# Changes to a nanobody against a Bacillales carrier domain

The target is a carrier domain-containing protein from Bacillales.

Target sequence: MTFKDFTKVMFDLLDLEEVEITETSSLRDDLNIDSLQMVNLTTSLAEHYKIPFRVFIENGNKIDIVGELYTIVTEESL

Starting nanobody, numbered like the target, straight along the chain: QVQLQESGGGLVQAGGSLRLSCAASGNPDDLLILGWYRQAPGKEREFVAAISIGGTPYYADSVKGRFTISRDNAKNTVYLQMNSLKPEDTAVYYCASFFNRYWGQGTQVTVSS

This is the structural model for those sequences.
Amino acid sequence: MTFKDFTKVMFDLLDLEEVEITETSSLRDDLNIDSLQMVNLTTSLAEHYKIPFRVFIENGNKIDIVGELYTIVTEESL
Amino acid sequence: QVQLQESGGGLVQAGGSLRLSCAASGNPDDLLILGWYRQAPGKEREFVAAISIGGTPYYADSVKGRFTISRDNAKNTVYLQMNSLKPEDTAVYYCASFFNRYWGQGTQVTVSS
């Protein structure tokens, strides 16, 4: 799964139009994702990729950065 | 816009217990998941436990079975009951919101052997 493949899924789960982003983009600061949207996104990613939700809780200090979120998803997905 | 205030830290002998509290206030959307991280001297901050507004708890493997997280939604307060404390649990404990957007000031827990 490429970074581009991941970001397409991410924008779809957020119900947002795709915009140009990089691995260093911040969900909070660059995409204006609030806390409720973040809970909804991580819940949806957990279901989509079959990842235990606790993984996102345990890595809560990393999931704001798109590249870090992508790494978590690719390492934890089956 | 969110305030998190920890209390309940202190000095305790190994095998003892402490109960930490975190009083939270502010935007309810930022309080959906609250929890605890800790930082020992010379180490990085690490996840300890979290609890959702619905009451679902999450624990790091190192504390599972010894620590219990709970929350009182009417008081917006989260509790960490720490039993069977070990010297390795010595750290500053921080209350944090999900996303780690908001942090408290920290409360020191020191476990002597």

No measured affinities support what follows: structures and binding outcomes alike are computed predictions.

## Trial 1: Y58D/F98L

Q: Assume Y58D (CDR2) and F98L (CDR3) were introduced into the starting design. Is binding to the target predicted to drop?

A: Yes, it's predicted to drop, so the starting design remains the running best. There, the binder's Y58 lies against the target's F53, R54 and I57, and its F98 rests on I57. The variant has no reliable modelled placement, so its new contacts can't be read. One plausible reason is that a small, charged aspartate suits nonpolar F53 and I57 poorly, but the two changes aren't separated.

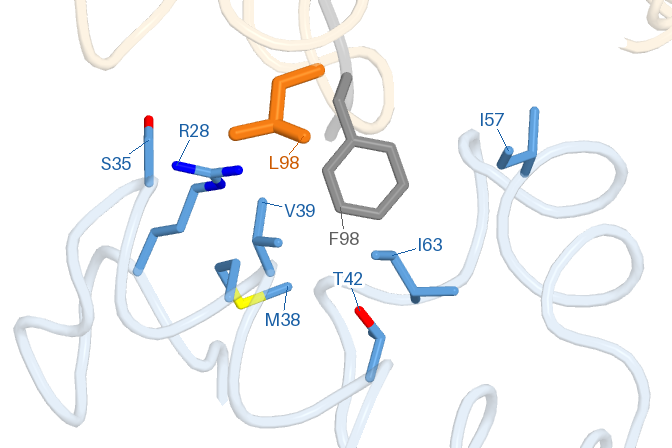
Close-up of F98L, with the old side chain in gray, the new one in orange and target residues, including M38, V39, T42, I57 and I63, in blue. These views use one predicted model apiece and draw its polar contacts as dashes; only those that persist from model to model count as bonds in the text.

## Trial 2: D30Y/L32Y

Q: True or false: with D30Y/L32Y, both in CDR1, the binder no longer binds the target as well as the running best.

A: True; it's predicted to bind less well, and the starting design stays in place. D30 had hydrogen-bonded to the target's S35. Y30 instead lies against R28 and D34, while Y32 gains fuller contact with S35, L36 and V39 than L32 had. Elsewhere, the binder's Y58 loses R54 and its F98 loses I57. The lost hydrogen bond may matter, though the new contacts make the drop hard to explain fully.

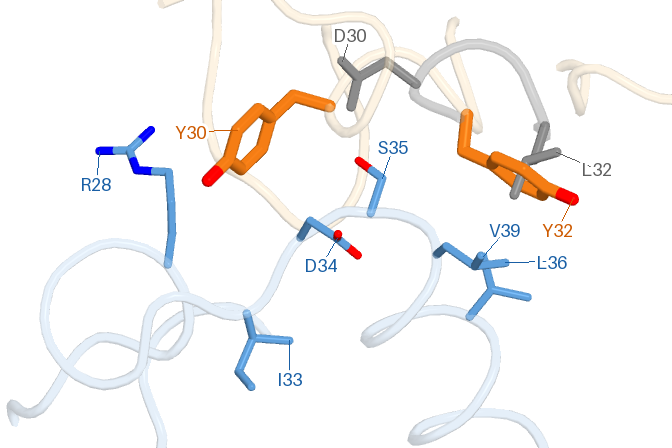
Close-up of D30Y and L32Y, with target residues including R28, D34, S35, L36 and V39.

## Trial 3: L32G/I33W/N100Y

Q: Would you be able to tell me whether L32G/I33W (CDR1) with N100Y (CDR3) damages the interface between this binder and the target?

A: Yes, binding likely suffers by prediction, and the starting design is kept. In it, L32 only grazes the target's L36 and V39, I33 sits against I57, and N100 has no steady contact. The variant's placement is too uncertain to show what replaces these. Tryptophan may simply be too bulky for the isoleucine's place, but no single change can be blamed.

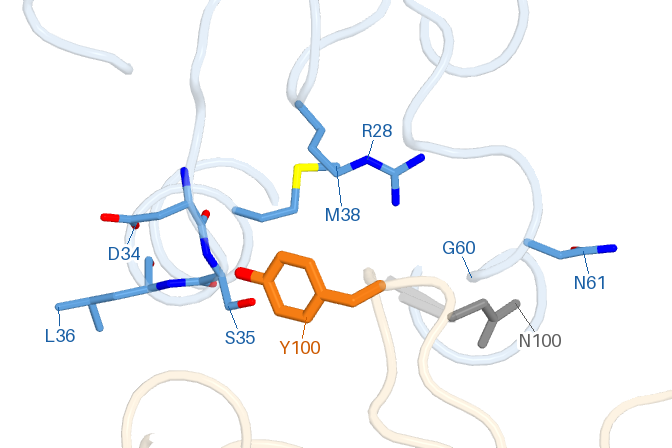
Close-up of N100Y, the variant laid onto the earlier design's pose, near target residues including R28, S35, G60 and N61.

## Trial 4: D29Y/F99L/N100L

Q: Give me a call on D29Y (CDR1) with F99L/N100L (CDR3): keep, cut, or indifferent?

A: Indifferent; predicted binding is about flat, and the starting design stays the running best. D29 had only a light touch on the target's S35, whereas Y29 rests on L36. L99 keeps F99's contacts with M38 and I63 and adds G60, and L100 reaches N61, where N100 had no steady partner. F98 also gains T42, and R101 gains hydrogen bonds to the target's R28 and I33. The contacts don't explain why these additions bring no predicted gain.

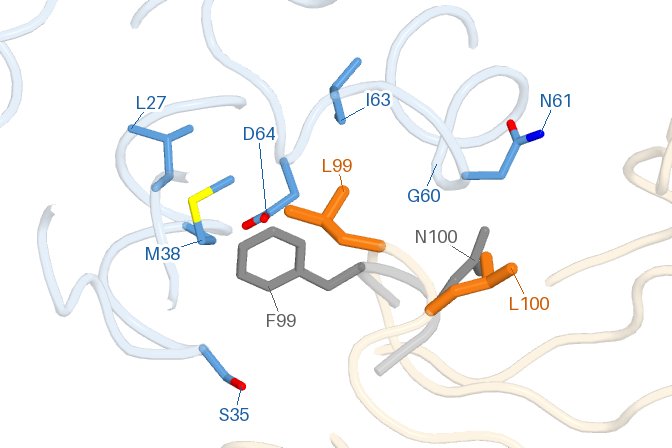
Close-up of F99L and N100L, with target residues including M38, G60, N61 and I63.

## Trial 5: D29L

Q: What does D29L, in CDR1, do to binding?

A: Nothing notable; binding is predicted to hold steady, and the starting design is still carried forward. Both the old aspartate and the new leucine merely brush the target's S35. With so little contact at stake, a flat result is unsurprising.

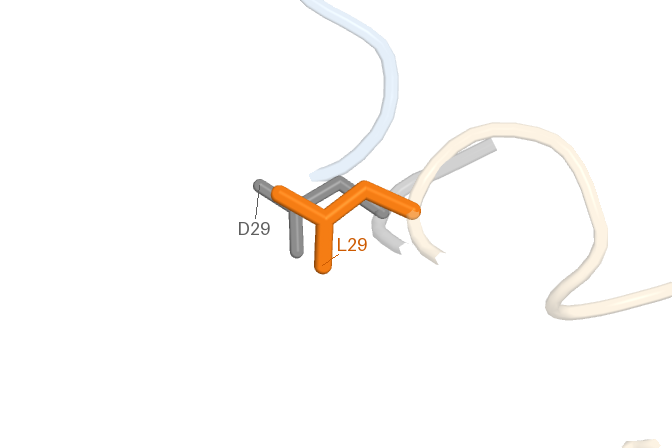
Close-up of D29L, with no target residue close enough to be drawn.

## Trial 6: Y59F/F99G

Q: Briefly: Y59F (CDR2) with F99G (CDR3), and binding?

A: Improves it, by prediction, so both changes are carried forward in a new running best. Y59 had skimmed the target's E58; F59 skims R54 instead. F99 gives up its contact with M38 and I63, leaving G99 with slight touches on G60, N61 and I63. Meanwhile the neighbouring F98 gains T42, F53 and F56. A smaller residue 99 may leave F98 freer to meet these residues, though Y59F came along too.

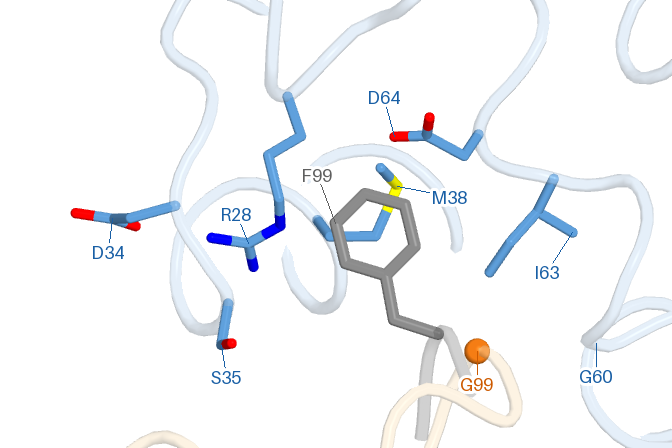
Close-up of F99G, with target residues including M38, G60 and I63.

## Trial 7: D29E/I33P/Y58V

Q: Assume D29E/I33P (CDR1) and Y58V (CDR2) were introduced. Is binding to the target predicted to drop?

A: Yes, it's predicted to drop by a large margin, and the Y59F/F99G design stays. In that design D29 lightly meets the target's S35 and L36, I33 rests on V39 and F53, and Y58 covers F53, R54 and I57. No trustworthy arrangement emerges for the variant. Proline restricts the backbone and may disturb CDR1, but the trial can't single it out.

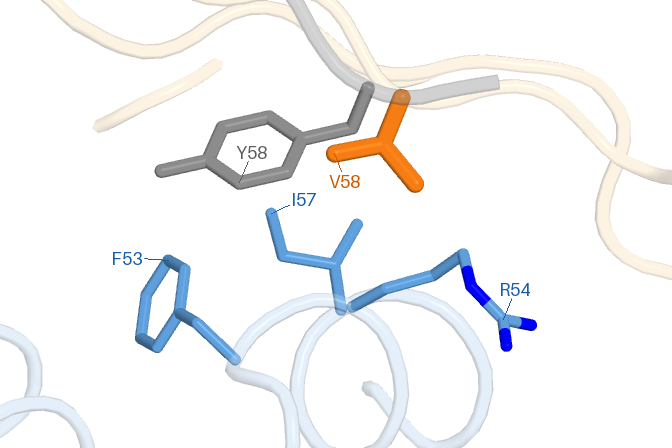
Close-up of Y58V, with target residues F53, R54 and I57.

## Trial 8: L32N/Y58V/N100S

Q: True or false: with L32N (CDR1), Y58V (CDR2) and N100S (CDR3), the binder no longer binds the target as well as the running best.

A: True; it's predicted to bind far less well, and the running best is unchanged. L32's contact with the target's L36 fades to a graze with N32. V58 keeps only a slight touch on R54, losing F53 and I57. S100 gives up N100's contact with G60 and N61, including a side-chain hydrogen bond to N61's backbone. R101 does gain a salt bridge with the target's D29. Lost nonpolar coverage may outweigh that, but the three changes remain entangled.

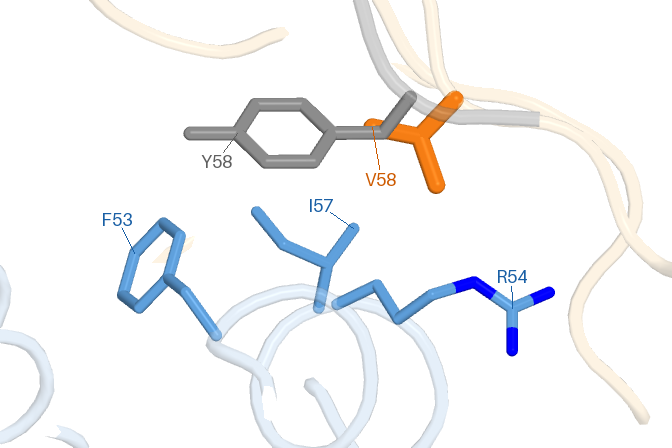
Close-up of Y58V, with target residues F53, R54 and I57.

## Trial 9: F98M/G99M/R101I

Q: Would you be able to tell me whether F98M/G99M/R101I, all in CDR3, damages the interface between this binder and the target?

A: Yes, binding likely suffers badly by prediction, and the Y59F/F99G design is retained. F98 had touched the target's M38, V39, T42, F53, F56, I57 and I63. M98 now only grazes I57, while M99 takes over that whole set as the pose shifts. I101 rests on G60 and N61 but loses R101's hydrogen bond to S35. Methionine, lacking an aromatic ring, may be a poorer partner for this nonpolar group, even with the same residues in reach.

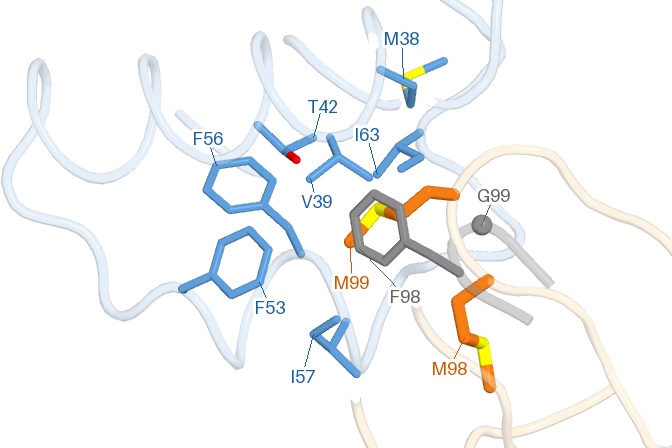
Close-up of F98M and G99M, with target residues M38, V39, T42, F53, F56, I57 and I63.

## Trial 10: D29Y

Q: Give me a call on D29Y, in CDR1: keep, cut, or indifferent?

A: Keep; binding is predicted to improve, and D29Y joins Y59F/F99G in the new running best. D29 had only light contact with the target's S35 and L36, while Y29 settles firmly against L36. F98 loses M38 in exchange. This change stands alone, so the predicted gain belongs to it. The larger aromatic side chain probably covers the nonpolar leucine better.

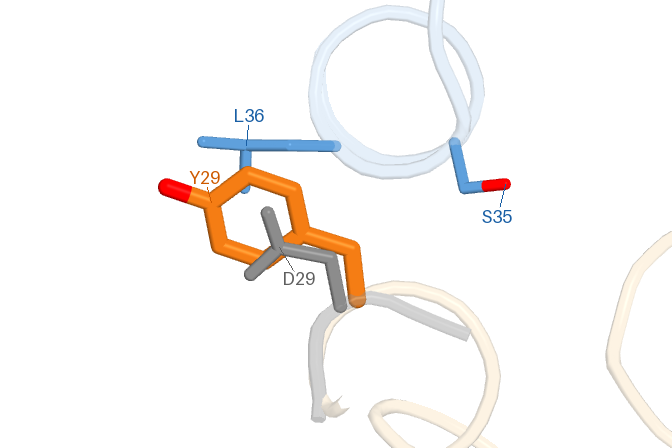
Close-up of D29Y, with target residues S35 and L36.

## Trial 11: G99L/N100M/R101D

Q: What does G99L/N100M/R101D, all in CDR3, do to binding?

A: It's predicted to strengthen binding, and all three changes enter the running best. L99 lies against the target's R28, M38 and I63, where G99 had offered only slight contact. M100 covers G60 and N61, though N100's hydrogen bond to N61's backbone goes. R101 had sat near the like-charged R28 and hydrogen-bonded to S35; D101 forms a salt bridge with R28. That swap from like to opposite charge may help, but its share can't be separated.

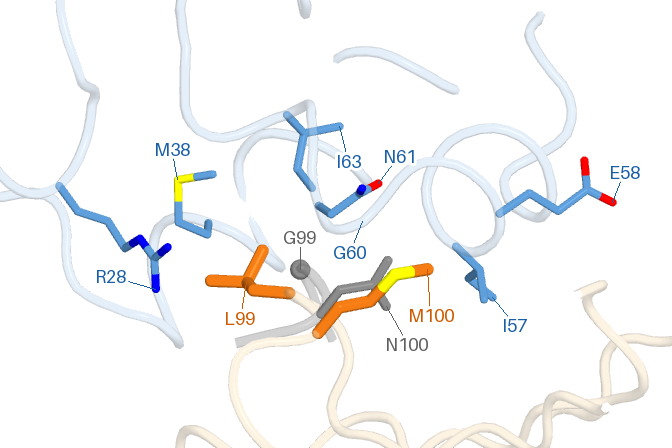
Close-up of G99L and N100M, with target residues including R28, M38, G60, N61 and I63.

## Trial 12: F98L

Q: Briefly: F98L, in CDR3, and binding?

A: Impairs it severely, by prediction, so F98 stays in the running best. F98 had touched the target's V39, T42, F53, F56, I57 and I63; L98 keeps only I57. The pose shifts too: L32 and I33 lose V39, and A50 loses I57. With this change alone, the predicted loss follows from F98L itself. Leucine is probably too small, and lacks the aromatic ring, to replace phenylalanine here.

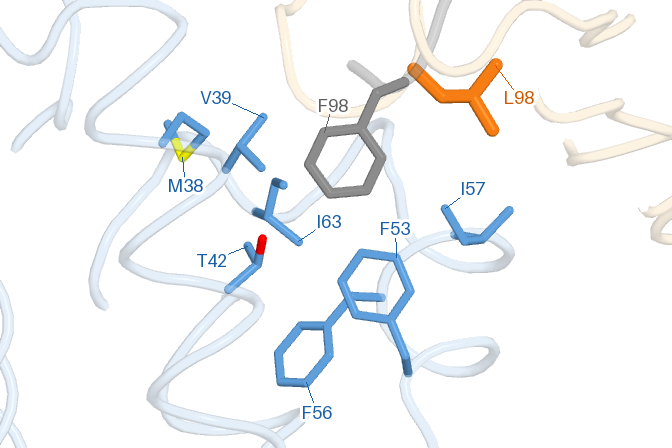
Close-up of F98L, with target residues including V39, T42, F53, F56, I57 and I63.

## Trial 13: Y58I/D101E

Q: Assume Y58I (CDR2) and D101E (CDR3) were introduced. Is binding to the target predicted to drop?

A: Yes, a large drop is predicted, and the running best keeps Y58 and D101. I58 holds on to the target's F53 and gains R54 but loses I57. E101 preserves the salt bridge with R28. Losing the aromatic ring at 58 may contribute, yet these modest contact differences don't account for so large a fall.

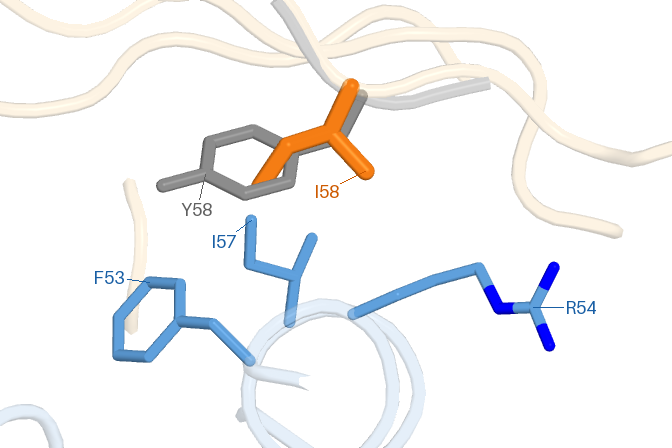
Close-up of Y58I, with target residues F53, R54 and I57.

## Trial 14: D30E/A50E

Q: True or false: with D30E (CDR1) and A50E (CDR2), the binder no longer binds the target as well as the running best.

A: True; it's predicted to bind far less well, and the running best stands. D30 hydrogen-bonds to the target's S35, and small A50 sits against I57. The variant's modelled position is too doubtful to read contacts from. A larger, charged glutamate is probably a poor match for I57, but D30E may also contribute.

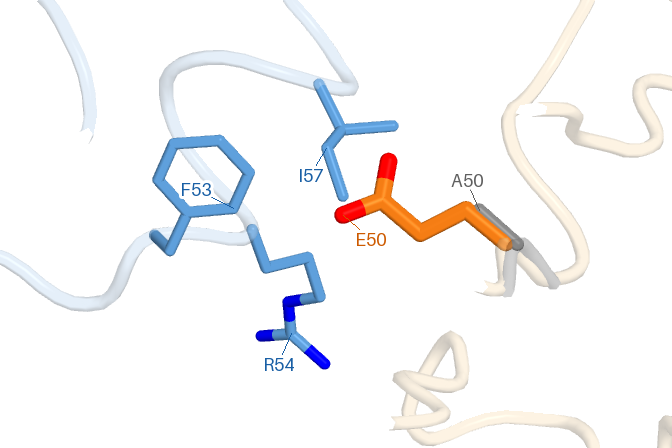
Close-up of A50E, the variant laid onto the earlier design's pose, with target residues F53, R54 and I57.

## Trial 15: L32Q/F98Y/L99G

Q: Would you be able to tell me whether L32Q (CDR1) with F98Y/L99G (CDR3) damages the interface between this binder and the target?

A: Yes, binding likely suffers greatly by prediction, and the running best is unchanged. Q32 still meets the target's L36 and V39. Y98 keeps much of F98's nonpolar contact and hydrogen-bonds to T42, but loses F53. G99 trades L99's contact with R28, M38 and I63 for backbone hydrogen bonds to R28 and G60, and D30 loses its hydrogen bond to S35. Added polarity in nonpolar surroundings may cost more than the new hydrogen bonds return, though the contacts explain this only partly.

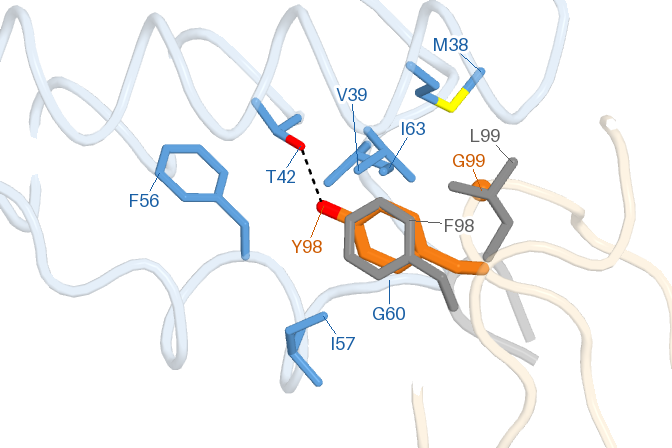
Close-up of F98Y and L99G, with target residues including M38, V39, T42, F56, I57 and I63.

## Trial 16: I33K/F59I/L99M

Q: Give me a call on I33K (CDR1), F59I (CDR2) and L99M (CDR3): keep, cut, or indifferent?

A: Cut; binding is predicted to worsen greatly, and none of the three is carried forward. In the running best, I33 lies against the target's V39, F53 and I57, F59's backbone hydrogen-bonds to R54, and L99 meets R28, M38 and I63. The variant can't be placed with confidence. Lysine's charge is a likely misfit among I33's nonpolar neighbours, though the other changes could also matter.

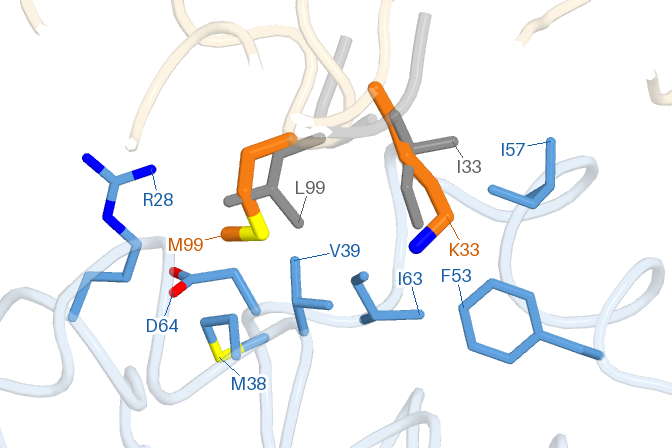
Close-up of I33K and L99M, with target residues including R28, M38, V39, F53, I57 and I63.

## Trial 17: Y29D/M100G/D101R

Q: What does Y29D (CDR1) with M100G/D101R (CDR3) do to binding?

A: It's predicted to weaken binding greatly, so the running best holds. Y29's contact with the target's D34 and L36 shrinks to D29's light touch on S35 and L36. G100 only grazes G60, where M100 had covered G60 and N61. R101 salt-bridges to the target's D29 and D64 but sits near like-charged R28, replacing D101's salt bridge. Lost side-chain coverage at 29 and 100 may outweigh the new salt bridges; the trial can't divide the blame.

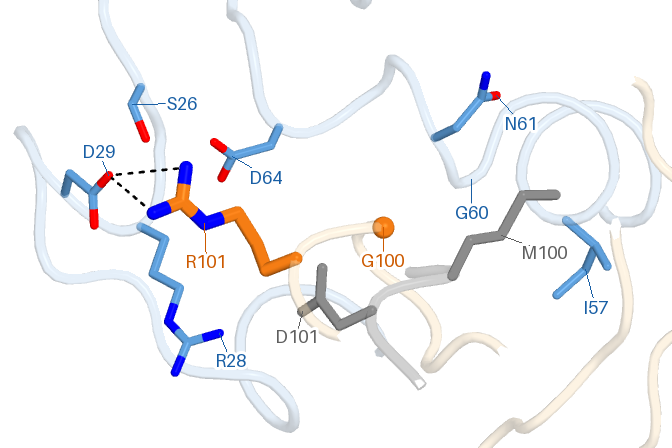
Close-up of M100G and D101R, with target residues including R28, D29, G60, N61 and D64.

## The overall best design

The overall best is the running best from trial 11. It differs from the start by D29Y, Y59F, F99L, N100M and R101D, and is predicted to bind far better.

Final sequence: QVQLQESGGGLVQAGGSLRLSCAASGNPYDLLILGWYRQAPGKEREFVAAISIGGTPYFADSVKGRFTISRDNAKNTVYLQMNSLKPEDTAVYYCASFLMDYWGQGTQVTVSS

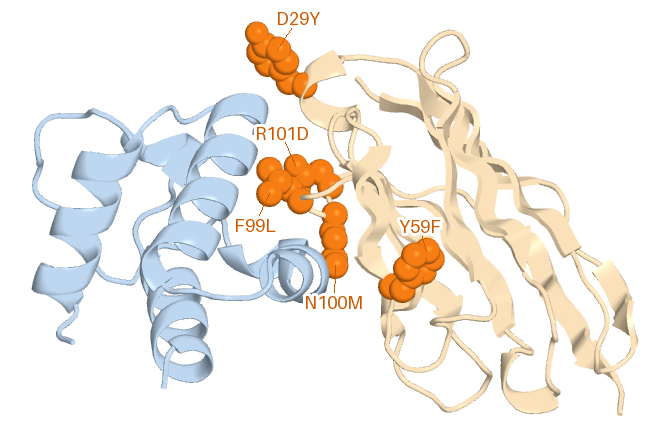
The whole final complex, with the target in pale blue, the binder in pale orange and the side chains that differ from the start as orange spheres.

## What this target wants from a binder

Q: Which positions carry the interface, and what does each need?

A: The predictions favor F98 at the centre, against the target's V39, T42, F53, F56, I57 and I63. Leucine alone costs a great deal there, and methionine and tyrosine appear only in losing combinations. Around it, nonpolar L32 and I33 and aromatic Y58 are best kept: every replacement tried fares worse, though always alongside other changes. A50 should probably stay small and uncharged beside I57.

At 29, tyrosine is the clearest predicted gain, since it reaches L36 where leucine does not. D30 is worth keeping for its hydrogen bond to S35, with the caveat that its replacements were never tested alone.

Positions 99 to 101 depend more on context. Leucine at 99 and methionine at 100 belong to the best design, but leucine at both positions, combined with D29Y, brought no predicted gain in the starting design. At 101, aspartate offers R28 an opposite charge; glutamate keeps that salt bridge, yet appears only in a losing pair. F59 is favored only as part of a combination.

What to avoid, then, is shrinking F98, putting charge against the nonpolar F53 and I57, and assuming that more contacts mean better predicted binding.